Mutants of a minibinder against a bacterial L-rhamnose mutarotase

Target, L-rhamnose mutarotase: MARVGFTMKIKPEYREEYLKIHENVDHPLIDEYRRLGVNNYAIYLAEDGTLFAFLECDDFEAYKKAVEGSPNQKAWGTKVYHMFDIKPDQPGGLVMLTEAFHMDQKTP

Starting binder, 80 residues: SNLSLDEMEMTRMMLRIMYDANPNDPKEQRRLMKKIRKYERLIEEKEREEDRRAGGRSGGRRRRRRRRRRRRRRSSSSSR

Folding the sequences together gives this model.
Amino acid sequence: MARVGFTMKIKPEYREEYLKIHENVDHPLIDEYRRLGVNNYAIYLAEDGTLFAFLECDDFEAYKKAVEGSPNQKAWGTKVYHMFDIKPDQPGGLVMLTEAFHMDQKTP
Amino acid sequence: SNLSLDEMEMTRMMLRIMYDANPNDPKEQRRLMKKIRKYERLIEEKEREEDRRAGGRSGGRRRRRRRRRRRRRRSSSSSR
């Protein structure tokens, strides 16, 4: 089980469009994430366009590898690519976060 | 600074997604591919560095990476 937090940045003028399109994320992509063991995935959007993402998955290595070549991910990417303000290879474009706290579940 | 292996792999993954999502901008695609290749090299270098820190071939391929790759469901080769 891996817990991963990161940020990305969209242009603030795309805030409403970003929220709207994520009301109906492509079902084949969601199904693929579930098959890859993604157990929780949430994205929060700040007013300045900062995205805060959190995901939990069984095997983060498998997730990264599968998503990289996925036709479903490509199809989704074509819908959202133009919204991004800072590209992931630029400073601040993709920032991995350190987990500062996680409350454990009390179960065996 | 020193990016973690996970950060490098996430960055390469996202660059590939953007490359695939942007087929009609050849200048951007060339830029993205250069970066993808750069991150591929950085990842390879980081993996070798972590192998050296874990003590090399004698048990130092620190058990966490080798155990994950050879997990019990795959390491039981009945044909050997």

The site spanned strand, helix and loop residues of the target. Its V4, F6, M8, F60, L94 and M96 offered a nonpolar surface, bordered by a helical stretch carrying K64, V67, Q73, K74 and Y81, and by loops carrying E68, P88 and D89. The binder laid its first helix across this site, with M10, M13, M14 and M18 facing in, while its second helix reached target Y81 and D89. All structures and binding changes here were computational predictions, not observations.

Every change was made in the binder. Each mutant was compared with the parent sequence, meaning the best design up to that point.

E7D/I17V was predicted to impair binding. In the parent sequence, binder E7 had rested against target M96 and binder I17 against target Q73. Each change removed a carbon from a contacting side chain, which may have loosened the fit of the first helix. The mutant could not be placed on the target with confidence, so its contacts were unknown and neither change could be singled out.

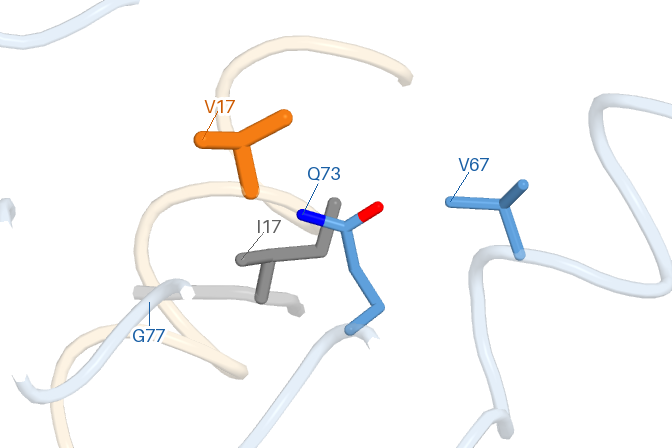
I17V near target V67, Q73 and G77, with the mutant laid onto the earlier pose; in the close-ups, the old side chain is gray, the new one orange and target residues blue. Dashes in these pictures mark polar contacts in a single prediction; the text counts only contacts that most of the models share.

E7Q/Q29R/G60A left predicted binding about the same. Binder Q7 kept the contact with target M96 and added hydrogen bonds to the backbone of target L94 and M96, as an amide is well equipped to do. Binder D6, however, lost its contact with target F60 and its salt bridge to K64, along with an unfavorable approach to E61. Gains and losses may have cancelled. Binder positions 29 and 60 had no lasting contact with the target before or after.

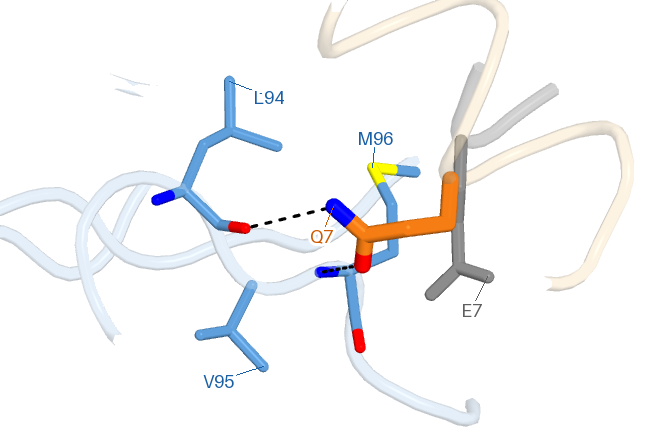
E7Q with target L94, V95 and M96.

K35S was predicted to improve binding. Binder K35, on the second helix, had lain against target D89 without forming a salt bridge. Serine kept that contact and added a hydrogen bond to D89. The binder also shifted, bringing its M14 onto target F6, while its D6, M10 and M13 drew away from target F60, K64 and E68, respectively. A small side chain probably fitted beside this target loop more easily than a long, flexible one. The mutant became the parent sequence.

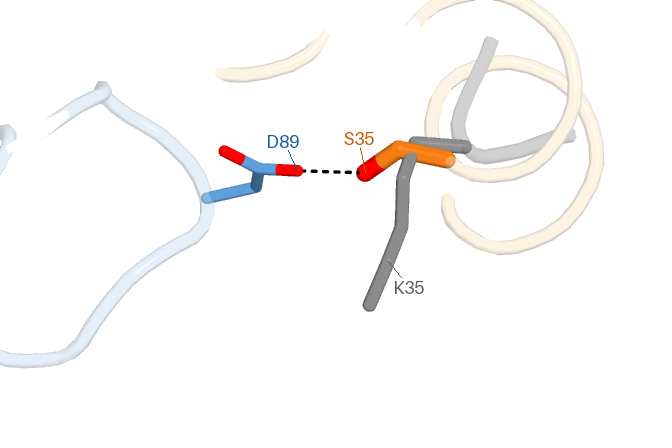
K35S with target D89.

S76F made no appreciable difference in silico. Binder position 76 lay in the long arginine- and serine-rich tail, and neither residue engaged the target consistently. The pose moved, but the aromatic ring found no steady partner, and the change was not kept.

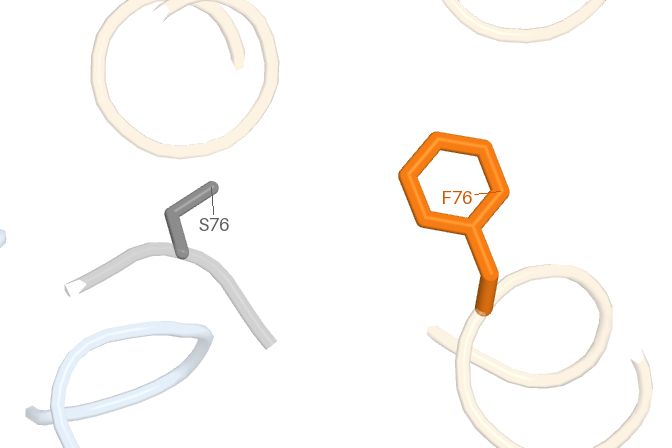
S76F, with the old binder laid onto the new pose and no target residue close enough to be drawn.

S35T/R74A/S75A underperformed in silico. Binder T35 still touched target D89 but lacked the hydrogen bond that serine had made. As the pose shifted, binder T11 and M14 left target P88, binder M10 exchanged target L94 for V4, and binder M18 and E28 reached target M8 and K87, respectively. Threonine's extra methyl group may have been awkward beside the loop. The tail changes made no steady contacts, although their share in the result was not tested separately.

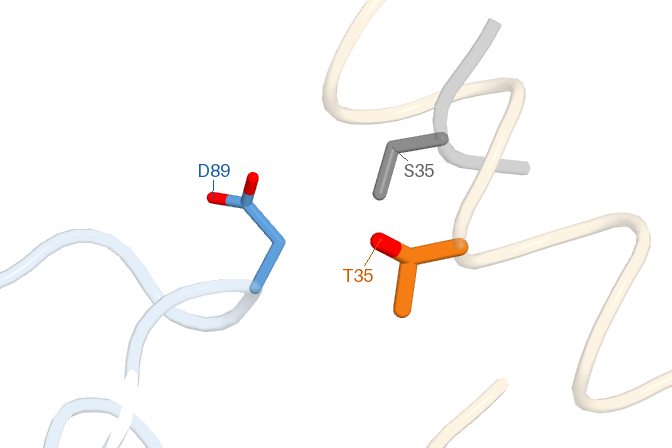
S35T with target D89.

R12K/A21H was predicted to be damaging. Binder K12 preserved the salt bridge to target E68. Binder A21 had sat against target G77 and T78, whereas histidine gave up both and leaned on target Y81. In the altered pose, binder M13 regained target E68, but binder M14 lost target F6 and binder S35 no longer nestled against target D89. A helix surface at a glycine allows a close approach that suits a methyl group, so the bulk of histidine was a plausible cause, though the lysine could also have contributed.

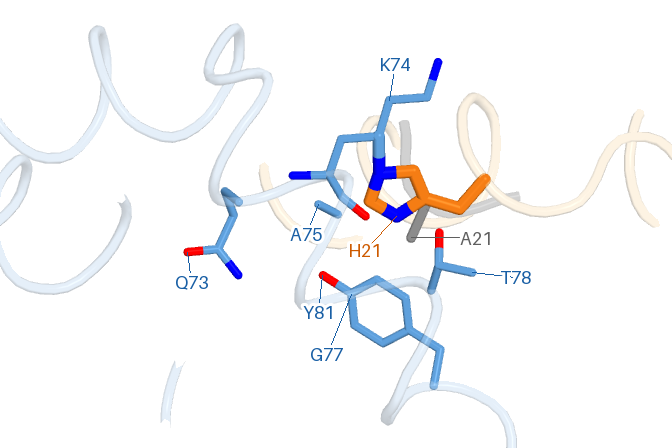
A21H with target Q73, K74, A75, G77, T78 and Y81.

T11I was predicted to be tolerated, with no clear gain. Binder T11 had touched target P88 and D89, and isoleucine kept both while extending to target L94 in a shifted pose. The larger nonpolar side chain suited a leucine neighbor chemically, but the added contact did not translate into an advantage, and the parent sequence stayed as it was.

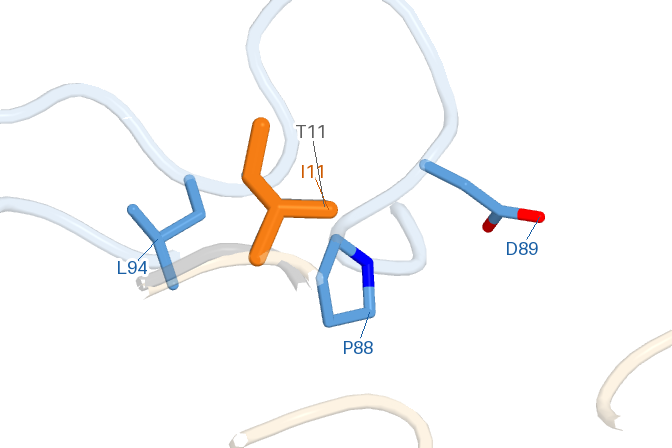
T11I with target P88, D89 and L94.

With R74H/S76L, predicted binding was essentially unchanged. Both changes lay in the binder's tail, and neither the old nor the new side chains held on to the target. The pose moved, but removing a positive charge and adding a nonpolar group here had no evident net effect.

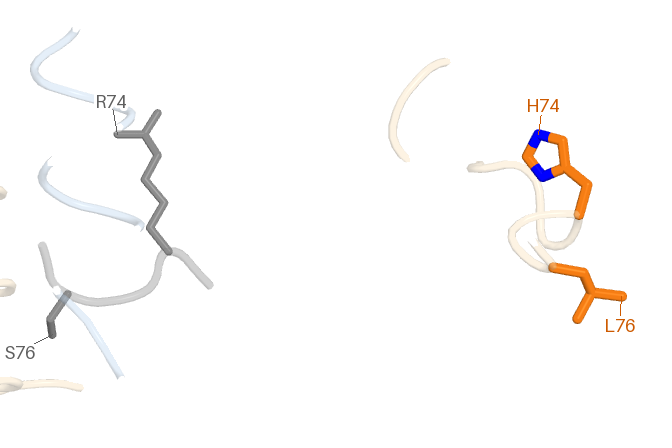
S76L and R74H, with the old binder laid onto the new pose and no target residue close enough to be drawn.

M10G was predicted to weaken binding. Binder M10 had reached into the nonpolar patch formed by target F6, L94 and M96, while glycine only grazed L94. The pose shifted, and binder M14, a helical turn away, lost target F6 and L94 as well. This single change suggested that the patch needed a sizeable hydrophobic side chain. Glycine's poor ability to support a helix may have added to the cost.

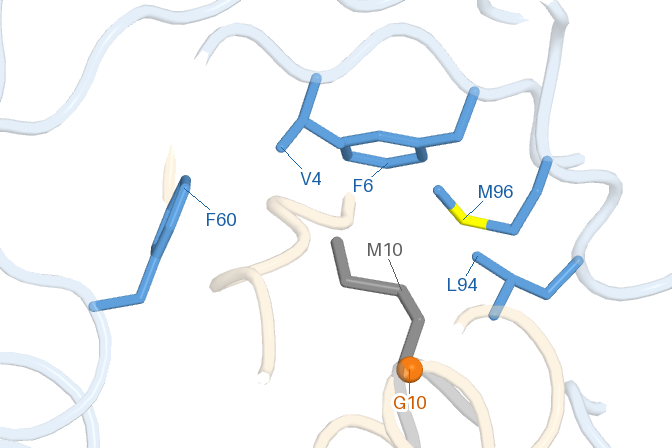
M10G with target V4, F6, F60, L94 and M96.

R80Q was neutral in silico. The binder's terminal residue had no persistent target contact as either arginine or glutamine, consistent with its charge contributing little to the interface.

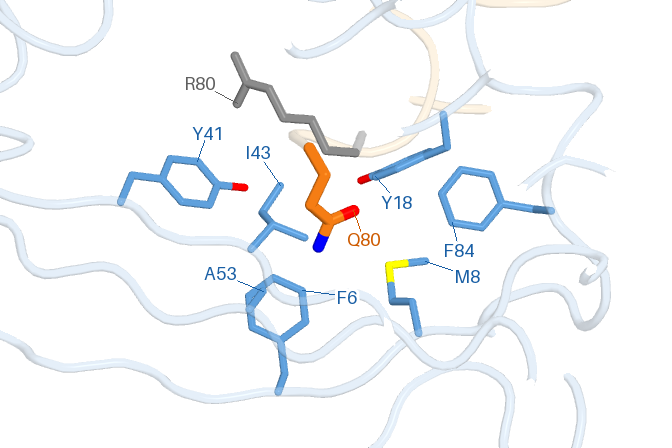
R80Q with target F6, M8, Y18, Y41, I43, A53 and F84.

E7N/E28L underperformed the parent sequence in silico. Binder N7 retained the contact with target M96. Binder E28 had lain against target Y81 and hydrogen-bonded to it, whereas leucine lost both interactions and only brushed target K87. The binder moved, its E9, M10 and I17 gaining target F60, V4 and V67, respectively, while its M10 left target L94 and its T11 and M14 left target P88. The missing polar partner for the tyrosine hydroxyl was the likelier explanation, although the two changes were not separated.

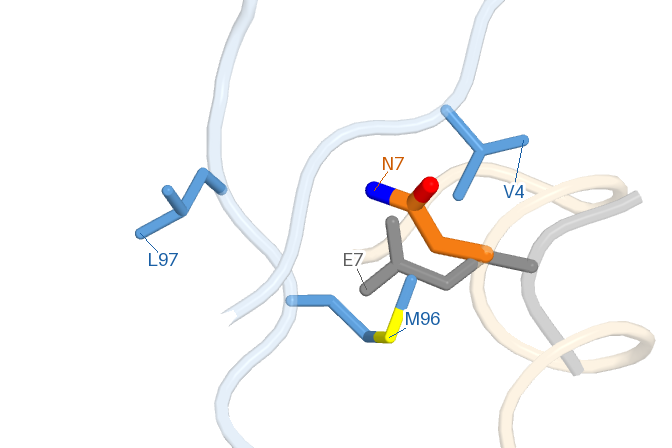
E7N with target V4, M96 and L97, the old binder laid onto the new pose.

I17Y/S75Y/R80L was predicted to impair binding severely. No reliable bound arrangement emerged, so the new contacts could not be described. Of the replaced residues, only binder I17 had been in steady contact with the target, at Q73. A tyrosine ring may have been too large there. Both this mutant and the one containing I17V had lost a dependable pose, which hinted at a narrow size preference, but each also carried other changes.

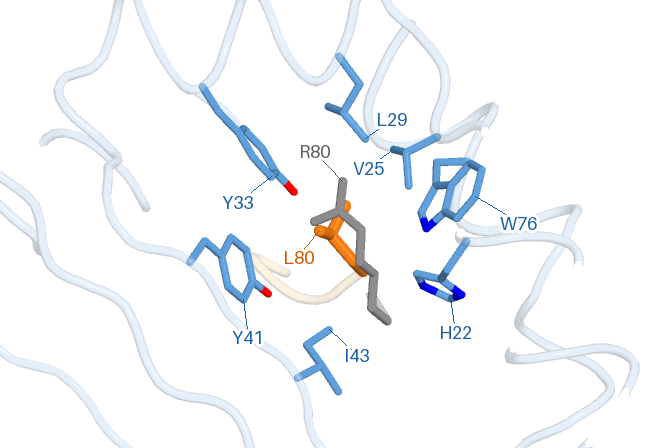
R80L with target H22, V25, L29, Y33, Y41, I43 and W76.

E28W/R71Y/S77M underperformed by a wide margin in silico. Binder W28 lay against target Y81, K87 and P88 and hydrogen-bonded to D89, but the glutamate's hydrogen bond to Y81 was gone. The first helix was repositioned: binder L3, D6 and M10 gained target M96, F60 and Y63, respectively, while binder T11 and M14 lost target P88 and binder M10 lost target L94. The tail changes made no stable contacts. As with E28L, loss of the bond to Y81 may have mattered, with the other changes again clouding the attribution. A broader set of contacts at position 28 had not made a better design.

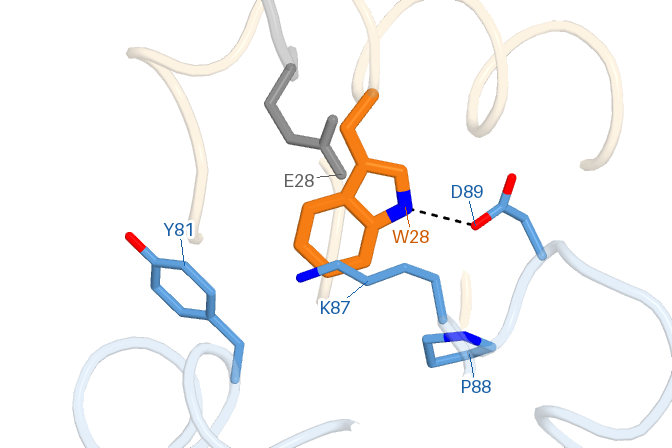
E28W with target Y81, K87, P88 and D89.

T11I/P23E/R69D outperformed the parent sequence in silico. Binder P23, in the loop between the helices, had made no lasting contact, whereas glutamate lay against target K74 and formed a salt bridge with it. Binder I11 now faced target L94 and M96 instead of P88 and D89, and binder D69 stayed clear of the interface. In the new pose, binder L3, D6 and I17 gained target M96, F60 and V67, respectively, while binder M10 left target L94 and binder M14 and M18 left target P88. Since T11I alone had been neutral, the new charge pair was an attractive explanation, but this mutant did not isolate it. All three changes were carried forward in the new parent sequence.

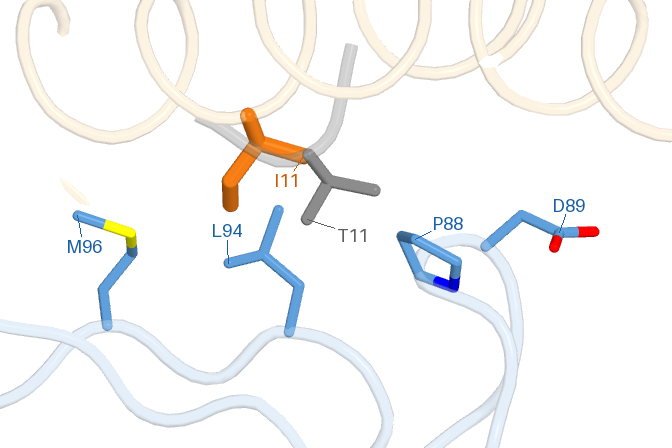
T11I with target P88, D89, L94 and M96.

E7M was predicted to leave binding much as it was. Methionine touched target M96 just as glutamate had, although the pose shifted. Making binder position 7 hydrophobic brought no evident benefit, suggesting that this contact was fairly indifferent to charge. The change was not kept.

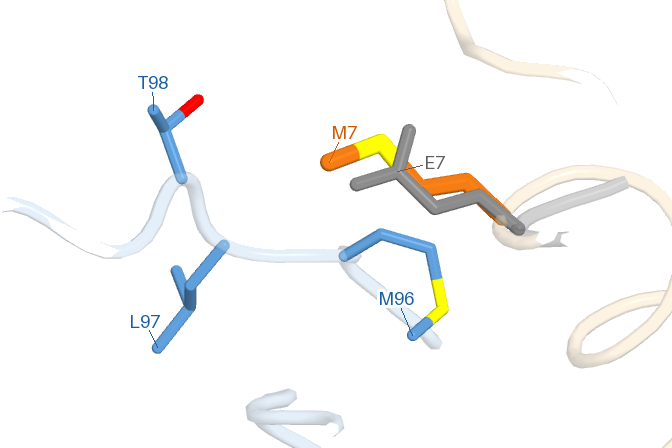
E7M with target M96, L97 and T98.

E23G was predicted to be detrimental. Binder G23 lost both the side-chain contact and the salt bridge with target K74. The binder shifted, with its M10 returning to target L94 and its I11 and M14 to target P88, while its L3, D6 and E9 lost their contacts against target M96, F60 and K64, respectively. This single change supported a role for the glutamate in holding the newer pose, although the flexibility of a glycine in the loop could also have contributed.

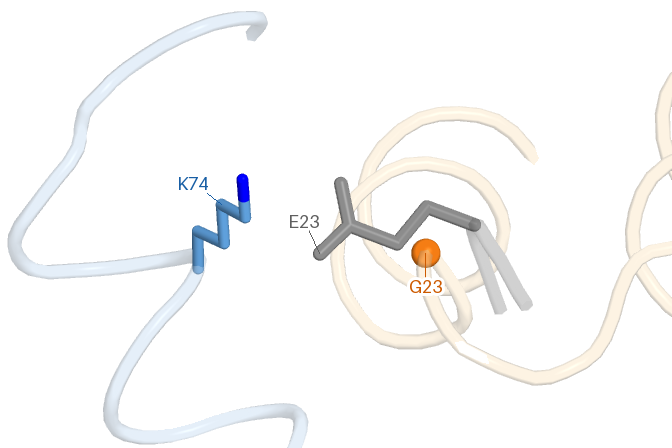
E23G with target K74.

Restoring the original lysine with S35K was predicted to be strongly damaging. Binder S35 had by then only skimmed target D89, whereas lysine pressed against it and hydrogen-bonded to its backbone, again without a salt bridge. Binder M18 gained target P88, and binder D20 bonded to the backbone of target G69. Against this, binder L3 lost target M96, binder E9 no longer lay along target K64, and binder R31 lost a hydrogen bond to target Y81. The contacts did not fully explain so large a penalty. Together with K35S and the mutant containing S35T, the result suggested that serine's value lay more in its small size than in any bond it made.

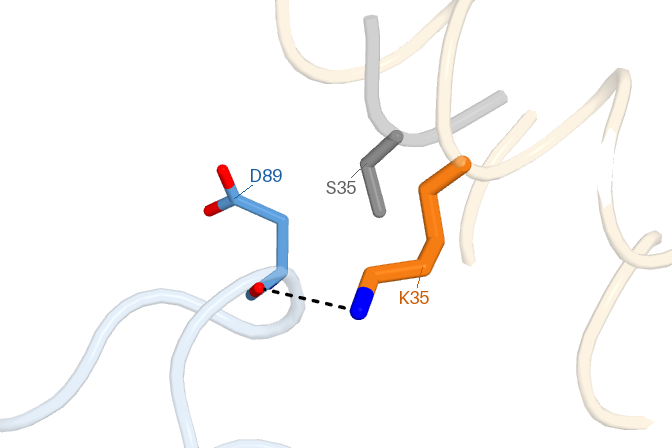
S35K with target D89.

R12H underperformed in silico. Binder R12 had formed a salt bridge with target E68, while histidine, shorter and mostly uncharged, made no steady contact. The pose shifted and binder S35 recovered its hydrogen bond and close contact with target D89, but binder L3 and D6 lost target M96 and F60, and binder R31 lost its bond to target Y81. Reaching E68 appeared to require a long, positive side chain. Lysine had kept the bridge earlier, though in a mutant that also underperformed.

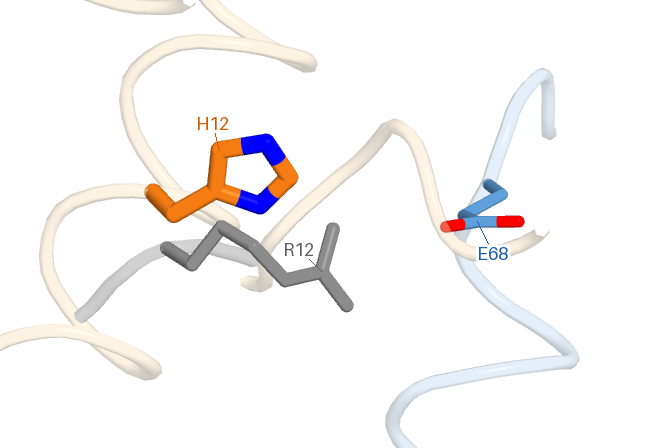
R12H with target E68.

E7N/M8L was predicted to be advantageous. Binder N7 touched target M96 as glutamate had, and binder position 8 had no steady target contact as either methionine or leucine, so the contacts did not account for the gain. Leucine may have helped the binder's own helix, or removing the charge at position 7 may have helped, although the mutants with glutamine and methionine there had been neutral. E7N had also appeared in an underperforming mutant with E28L, so neither change could be credited alone. Both were kept.

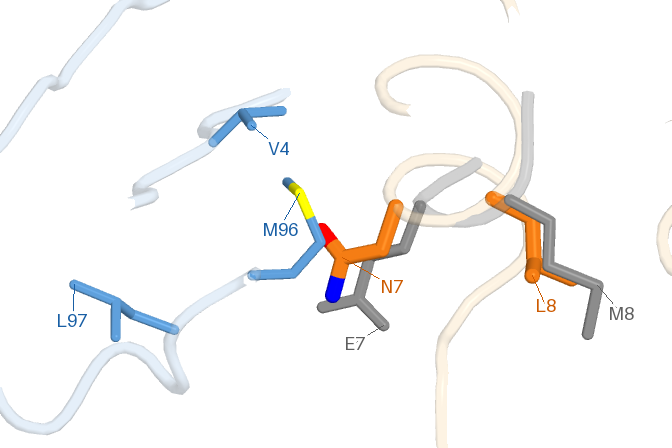
E7N and M8L with target V4, M96 and L97.

That mutant was the best design overall. It differed from the start by E7N/M8L/T11I/P23E/K35S/R69D, was predicted to bind far better, and had a confidently modelled interface.

Final binder: SNLSLDNLEMIRMMLRIMYDANENDPKEQRRLMKSIRKYERLIEEKEREEDRRAGGRSGGRRRRRRRRDRRRRRSSSSSR

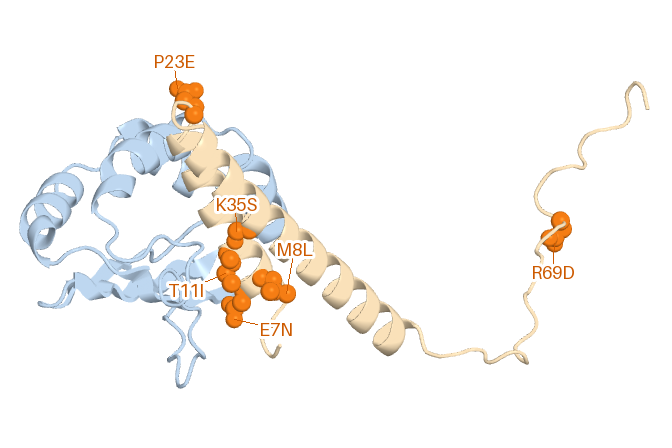
The whole final complex, with the target in pale blue, the binder in pale orange and the side chains that differ from the start as orange spheres.

For this target, the predictions favored a helix with a hydrophobic face. Binder M10 covered target V4, F6, F60 and M96, supported by binder I11 on target L94 and M96 and binder M14 on target M8 and L94. Binder M13 lay against target F60, Y63, K64 and V67, and binder M18 against target Y81 and F84. Of these, position 10 had the most direct evidence for needing a substantial nonpolar side chain. With less certainty, the predictions favored a medium-sized isoleucine at binder position 17, beside target V67 and Q73, and a small alanine at position 21, against target G77 and T78.

Around that face, they favored matched polar partners: binder R12 for target E68, binder E23 for target K74 and, more tentatively, binder E28 for target Y81. Salt bridges from binder E9, R16 and R31 to target K64, E68 and D89, respectively, completed the rim but were never varied. Binder position 35 did best as a small serine, position 7 accepted several kinds of side chain, and changes confined to the tail made little difference. The predictions argued against glycine at binder positions 10 and 23, histidine at 12 and lysine at 35, and, from combined changes only, against bulky rings at 17, 21 and 28 or a leucine in place of E28.